A binder for this site faced a mixed chemical problem: hydrophobic side chains, which are favorably buried, lay among acidic and basic ones, which are costly to strip of water unless given polar partners. The target was an Hpt domain-containing protein from Mesonia, possibly a single domain of it, and the binder was a 75-residue minibinder with two helices.

Target sequence: MKIYDLQQVKEMAGGDDDFVVEIVKAFLEELPPDINLMREAVENNNPELAYSVAHKMKPNLQIFGLELLENIKRLESWSKDRVTRKDILEDVSLIEKKVLLACESLKEDFQVI

Starting binder: EEFDPQPVLFLMSLIIKRLEQFDEKVESGEKLSAEEVKKIVKGLEYTISLMLGFIEEDLKEFIEEEKKEKKKKKN

Modelled complex:
């Protein structure tokens, strides 16, 4: 199973490989800090912070084809009192796992640190 | 704050960055074929469509939250 899918990123870039690299660099710069903040929000029982970072990550999760939309929605639902902190722990783990694995694969594939 | 514009602002920044690159090509005297311009325009349209999708999703969530607030007050 592919870890990420750049079809949407390529559509956005209109076939410009240099712009694809720019979008990849933005992902690599922004997502690791967001994942750390997400973990902090959950560990500190801060559902408003969890919502904010989950919402911020959405376009990157979508355009890189990580298939995490339902998991993000469940995490966002914690601040809306629709689910409990315990209910979202598996979603948080999967988001973290797939995002960090995508970061590692992108670094290797694009030779970016 | 119920509405968080960060996804929209992120996609807007990419649109602006792409337009700045296009403007730089024009100022440098680079000749772009009609096909190249068409691809740039289609890429921008695609990005705008993604942005509008996030706005629509947020609006739907806002409307659903308003309905729940009305139900709570009614009960």
């Amino acid at each position: 199973m592919k870890i990420y899918d750049l079809q949407q990123v390529k559509e956005m870039a209109g076939g410009d490989d240099d712009f694809v690299v720019e979008i990849v660099k933005a992902f690599l710069e922004e997502l690791p800090p967001d994942i750390n903040l997400m973990r902090e929000a959950v560990e500190n029982n801060n559902p408003e912070l969890a919502y904010s970072v989950a919402h911020k990550m959405k376009p990157n999760l979508q355009i890189f084809g990580l298939e995490l939309l339902e998991n993000i929605k469940r995490l966002e639902s914690w601040s809306k009192d629709r689910v409990t902190r315990k209910d979202i722990l598996e979603d948080v783990s999967l988001i973290e796992k797939k995002v960090l694995l995508a970061c590692e694969s992108l670094k290797e594939d694009f030779q970016v640190i | 704050e119920e509405f968080d514009p960060q996804p929209v602002l992120f996609l807007m920044s990419l649109i602006i960055k792409r337009l700045e690159q296009f403007d730089e090509k024009v100022e440098s005297g680079e000749k772009l074929s009609a096909e190249e311009v068409k691809k740039i325009v289609k890429g921008l349209e695609y990005t705008i469509s993604l942005m509008l999708g996030f706005i629509e999703e947020d609006l739907k969530e806002f409307i659903e939250e308003e309905k729940k607030e009305k139900k709570k007050k009614k009960n």

All structures and binding effects here came from computation, not experiment. At each step, a script made three substitutions in the incumbent, the best design so far, and they were carried forward only if predicted binding improved.

Where R18Y, K39S and F54L were made, predicted affinity fell steeply. On the binder's first helix, R18 had formed a salt bridge with target D16. Tyrosine kept a hydrogen bond to the backbone of target A13 but could not pair charges. On the second helix, L54 retained only P59 of the target's K58, P59 and Q62, while position 39 stayed marginal. Either loss, or both together, might have been responsible.

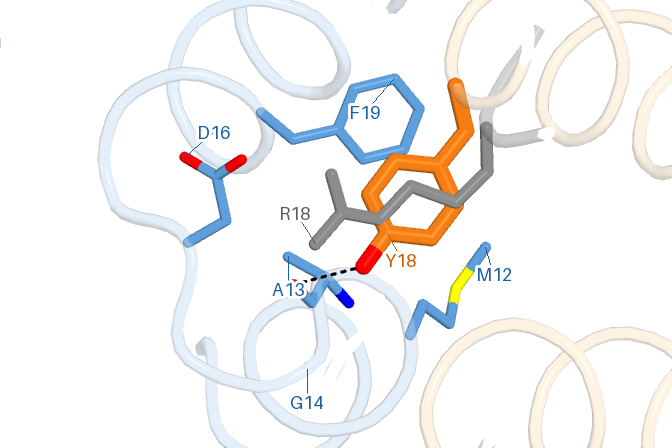
R18Y beside target A13, D16 and F19, with the old side chain gray, the new one orange and target residues blue. These views use one predicted model apiece and draw its polar contacts as dashes; the description keeps to bonds found in a majority of the models.

After Q6S, E24D and E57K, the binder showed parity with the incumbent in computed affinity. Serine in the opening loop still rested against target K56, and position 24 stayed out of contact. Reversing the charge at 57 removed a salt bridge to target K73, which suggested that this pair contributed little.

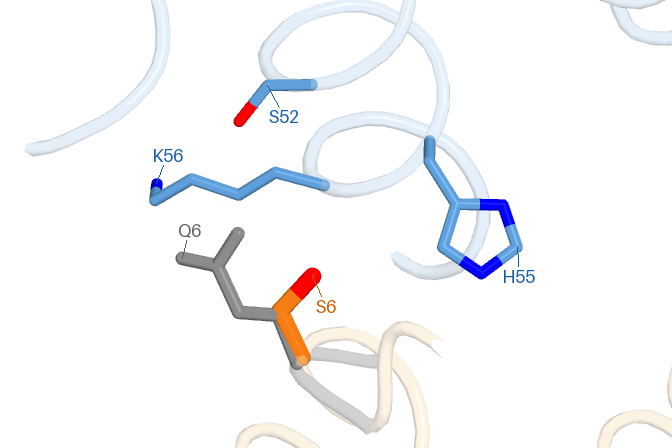
Q6S near target S52, H55 and K56.

Against the target, K17R, G43L and Y46T made for a much worse predicted binder. Y46, on the second helix, had spread across target Q8, E11 and M12, whereas the short threonine reached only M12. R17 drew away from target F19, although L43 added packing on target M12 and F19. Losing the broad aromatic ring was a plausible cause, but not an isolated one.

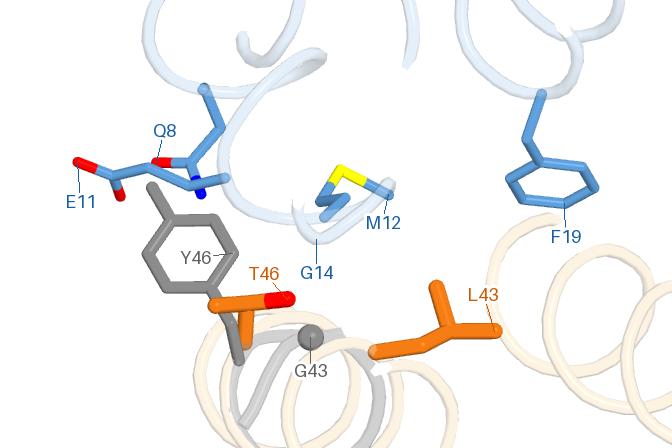
Y46T and G43L with target Q8, E11, M12 and F19.

When Q6S, L9S and R18P were made, modelled recognition of the target deteriorated sharply. P18 lost the links to target A13 and D16, and contacts shifted elsewhere, with binder Q21 leaving target F19. S6 and S9 made no lasting contact. Proline lacks the amide hydrogen that a helix relies on, so it may have distorted the first helix.

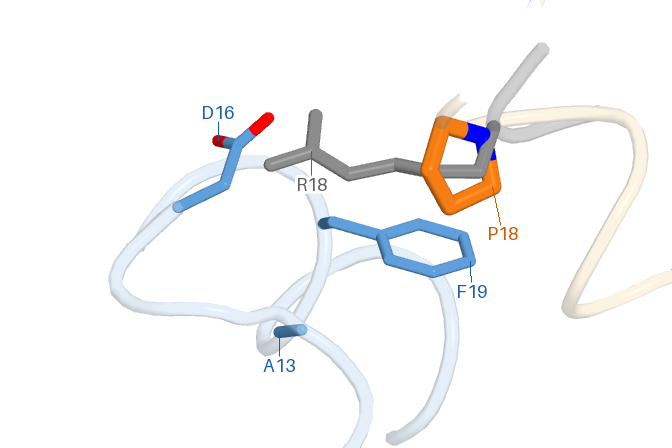
R18P with target A13, D16 and F19.

E2P, D4E and L44G yielded a binder predicted to be equivalent to the incumbent. Position 4 bonded to target H55 through its backbone, which glutamate could do as well as aspartate. Position 2 remained free of the target, and position 44 only grazed target M12 before and after, so little direct contact was at stake.

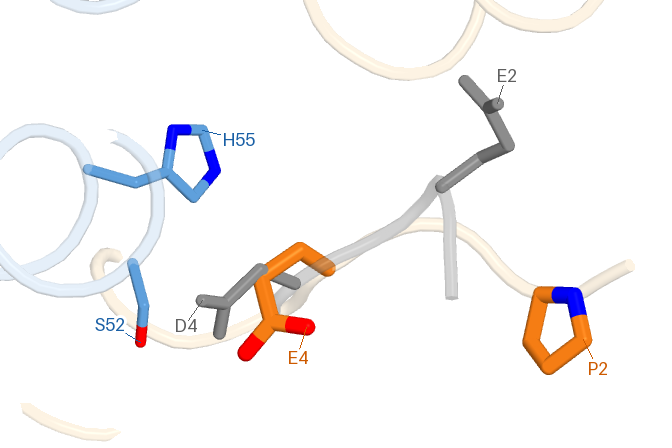
D4E and E2P near target S52 and H55.

Where D4N, R18K and V26L were made, expected affinity was preserved. Lysine, also long and positive, reproduced arginine's contacts with target A13, D16 and F19, including the salt bridge. N4 kept the backbone bond to target H55, and position 26 lay outside the interface.

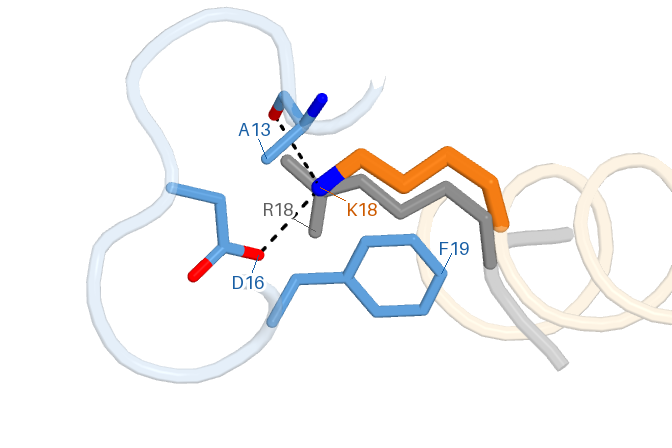
R18K beside target A13, D16 and F19.

After D4Q, K39H and Y46N, the binder showed a large loss in predicted affinity. N46 hydrogen-bonded to the backbone of target E11 but gave up target Q8 and M12, and binder L50 also lost M12. Q4 kept its backbone bond, and H39 settled against target G14. A second setback involving Y46 suggested that a small polar group could not replace its packing surface.

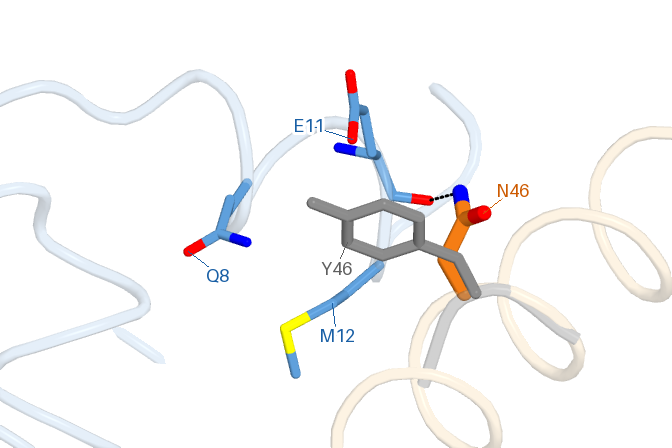
Y46N with target Q8, E11 and M12.

F10I, L14V and E61N made for an essentially unchanged binder in the predictions. On the first helix, position 10 traded target P59 and N60 for K56, while V14 packed against target M12, F19 and I23, which leucine had only brushed. N61 shed both a salt bridge to target K80 and a likely repulsion from target E76. Gains and losses may have cancelled.

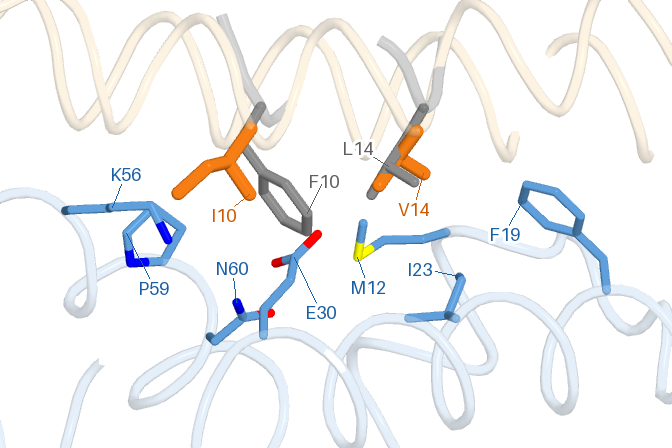
F10I and L14V among target M12, F19, I23, K56, P59 and N60.

When L14R, Y46D and E57D were made, computed recognition deteriorated severely. No reliable bound arrangement emerged, so there were no new contacts to interpret. Chemically, the step put charges at two positions that had faced the target's hydrophobic M12, and burying unpaired charges would probably have been expensive.

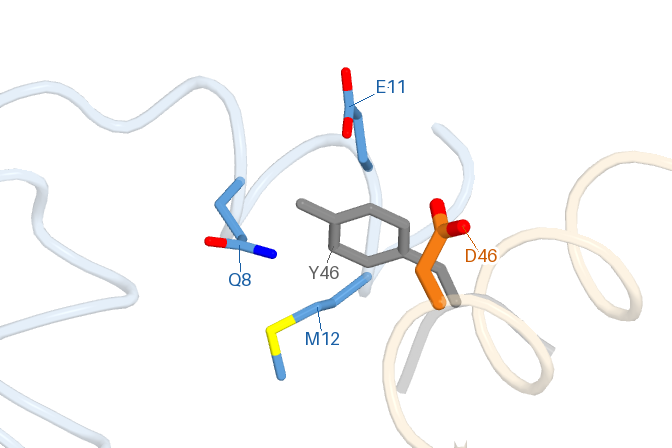
Y46D shown with target Q8, E11 and M12.

F10N, L50M and K68Y yielded a looser predicted binder. The small, polar N10 only skimmed the target, where phenylalanine had lain against target P59 and N60. M50 added contact with target I63, and Y68 removed a positive charge near target R82. Since both looked benign, the lost hydrophobic bulk at 10 was the likeliest cause. The starting design remained the incumbent.

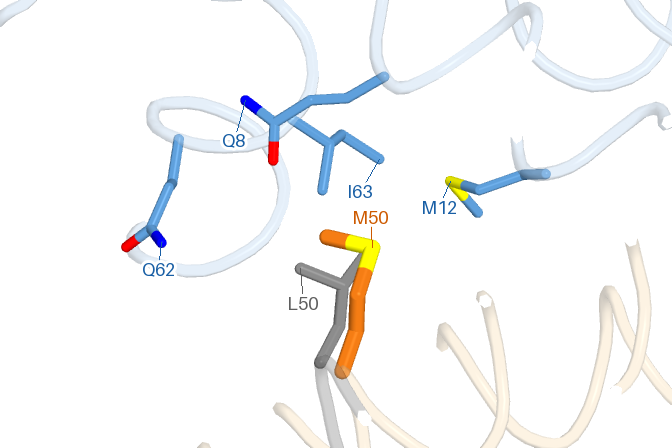
L50M near target M12, Q62 and I63.

Where S13K, L14I and F54Y were made, predicted affinity climbed. K13 reached from the first helix to form a salt bridge with target E30, where serine had no partner. I14, branched near the backbone like valine, packed against target M12, F19 and I23. Y54 stayed on target P59 and added a hydrogen bond to target Q62. Meanwhile binder F10 moved from target P59 toward I23 and A26, and binder D4 released target H55. Any of the three substitutions could have helped, and all passed into the new incumbent.

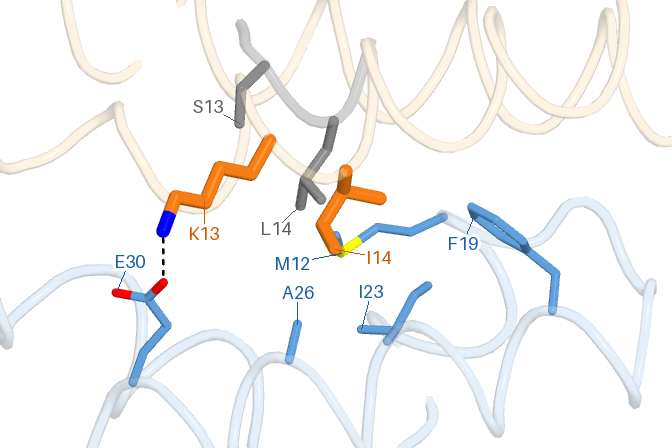
L14I and S13K with target M12, F19, I23 and E30.

After E20S, Q21E and K60E, modelled affinity was level with the incumbent's. Positions 20 and 60 had no persistent partner on the target in either form. E21 leaned more closely on target F19 than glutamine had, with no evident benefit.

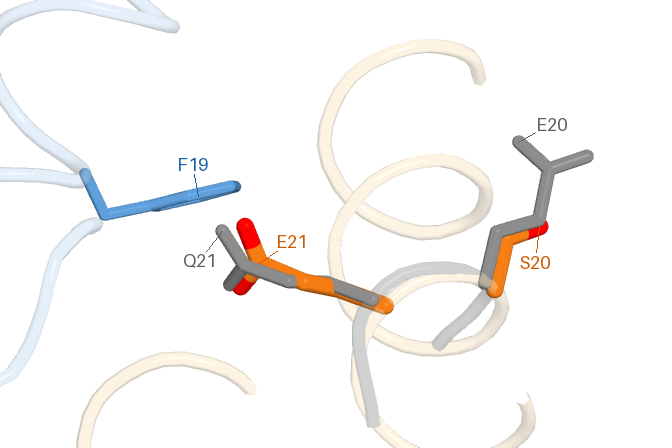
Q21E and E20S near target F19.

F10I, K39R and E65T made for a worse predicted binder. F10 by now nestled among target I23, A26, F27, N60 and F64, of which isoleucine kept only A26 and N60. R39 held G14 in the target's loop but lost G15 and D16, and T65 gave up a faint contact with target K80. F10I had been tolerated earlier in different company, so the ring perhaps mattered more once it occupied this pocket, though K39R could have shared the blame.

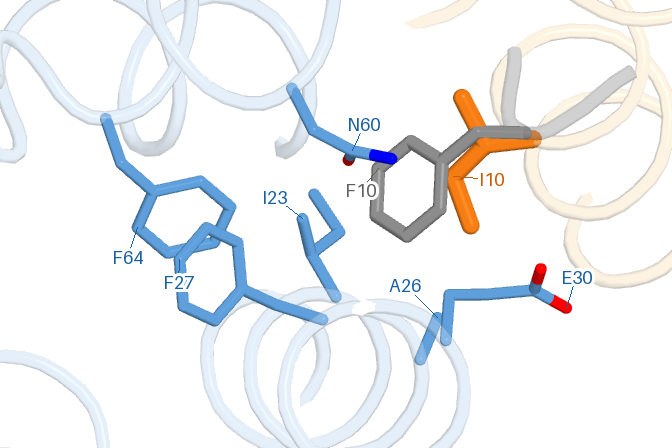
F10I among target I23, A26, F27, N60 and F64.

When K17M, R18S and Y54I were made, computed recognition continued about unaltered. The salt bridge to target D16 and the hydrogen bond to target Q62 both vanished, but S18 still touched target F19 and I54 still covered target P59. Possibly in compensation, M17 packed against target F19 and E22, and binder K13 gained a bridge to target E29. Neither lost bond was indispensable here, so the earlier setbacks at position 18 could not simply be put down to charge.

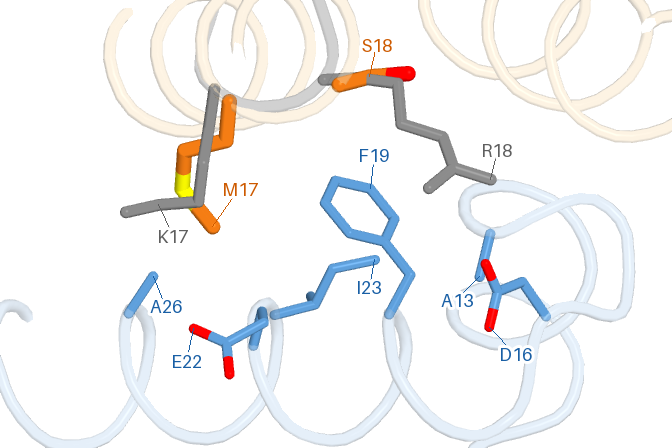
K17M and R18S beside target D16, F19 and E22.

Q6S, P7S and K60E yielded a tighter predicted binder. In the opening loop, S6 eased away from target K56, and S7 kept target H55 and P59 while losing K56. E60 had no stable partner. These contacts did not explain the gain. Q6S and K60E had each appeared in a neutral step, which hinted at P7S without isolating it. All three were carried into the new incumbent.

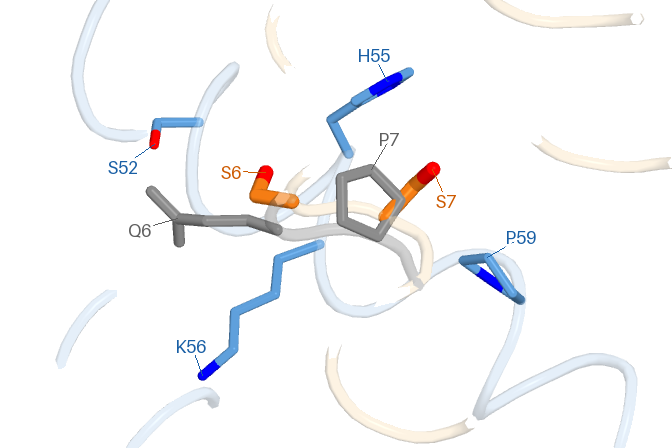
P7S and Q6S near target H55, K56 and P59.

Where L9T, K17L and K73E were made, expected affinity held steady. L17 lay against target F19 as lysine had, suggesting that this contact used the hydrocarbon chain rather than the charge. Position 9 remained at the fringe and position 73 off the interface.

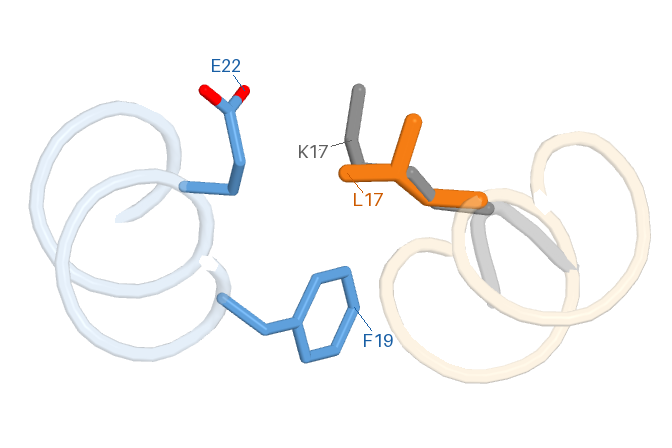
K17L beside target F19 and E22.

After L9T, E69K and K74N, the binder matched the incumbent in predicted affinity. Threonine, like leucine, only glanced off target K56. The other two positions, near the end of the second helix, had no sustained target contact for their altered charges to disturb.

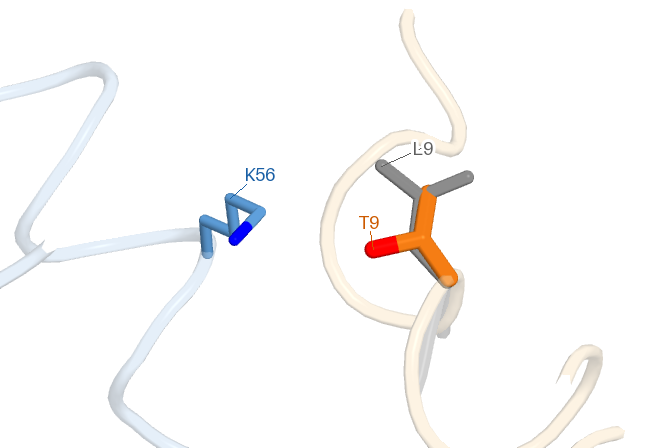
L9T near target K56.

S7P, I14L and K39R made for a weaker binder in the model. Leucine at 14 kept target I23 but lost M12 and F19, showing how differently two isomers could fit. R39 lost target D16, and P7 regained target K56. The step undid part of each earlier gain and repeated K39R, so the cost could not be assigned to one position.

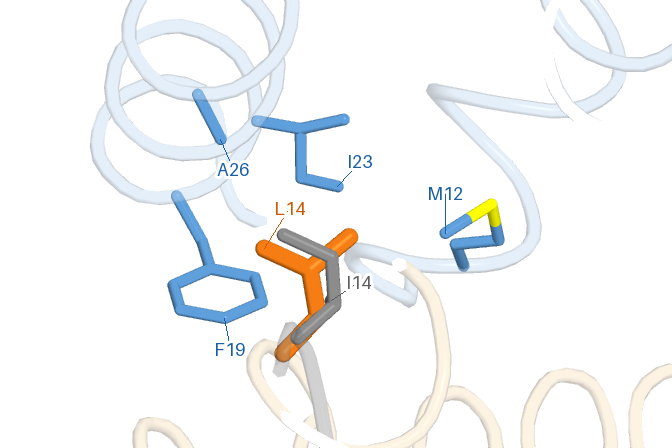
I14L with target M12, F19, I23 and A26.

When I14M, S33T and Y54F were made, predicted recognition stayed much the same. Flexible methionine kept target M12 and I23 and exchanged F19 for A26. F54 packed against target P59 and Q62 without the hydrogen bond, again implying that the hydroxyl was optional. T33, in the loop between the helices, stayed clear of the target.

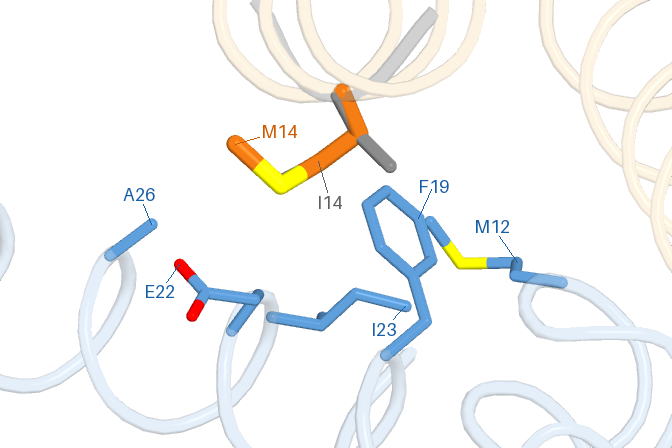
I14M with target M12, F19, I23 and A26.

The best design overall carried Q6S, P7S, S13K, L14I, F54Y and K60E. It was predicted to bind far better than the start, with a confidently modelled interface.

Final binder: EEFDPSSVLFLMKIIIKRLEQFDEKVESGEKLSAEEVKKIVKGLEYTISLMLGYIEEDLEEFIEEEKKEKKKKKN

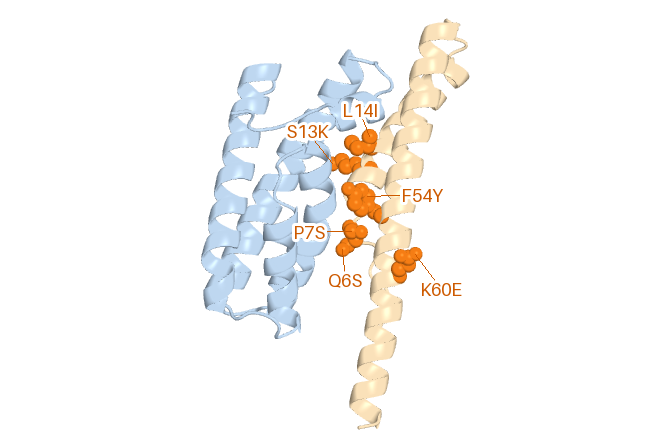
The final complex, with the target pale blue, the binder pale orange and side chains that differ from the start as orange spheres.

The predictions favored a binder that covered the target's hydrophobic residues with well-fitted side chains, although grouped substitutions left each preference an inference. On the first helix, that meant phenylalanine at 10 for the pocket around target F27 and F64, and a hydrophobic residue such as isoleucine or methionine at 14, reaching both target M12 and I23. On the second, it meant tyrosine at 46 across target Q8, E11 and M12, and an aromatic residue or isoleucine at 54 over target P59.

Around that core, the favored design had lysine at 13 facing target E29 and E30, lysine at 39 along the target's loop, and serines at 6 and 7. Arginine or lysine at 18 paired with target D16, though serine was tolerated in one setting. The choices to avoid, each seen in designs with weaker predicted binding, were small or charged residues at 46, proline or tyrosine at 18, arginine at 14 or 39, a return to leucine at 14, and a smaller side chain at 10, particularly a polar one or one that left the pocket unfilled.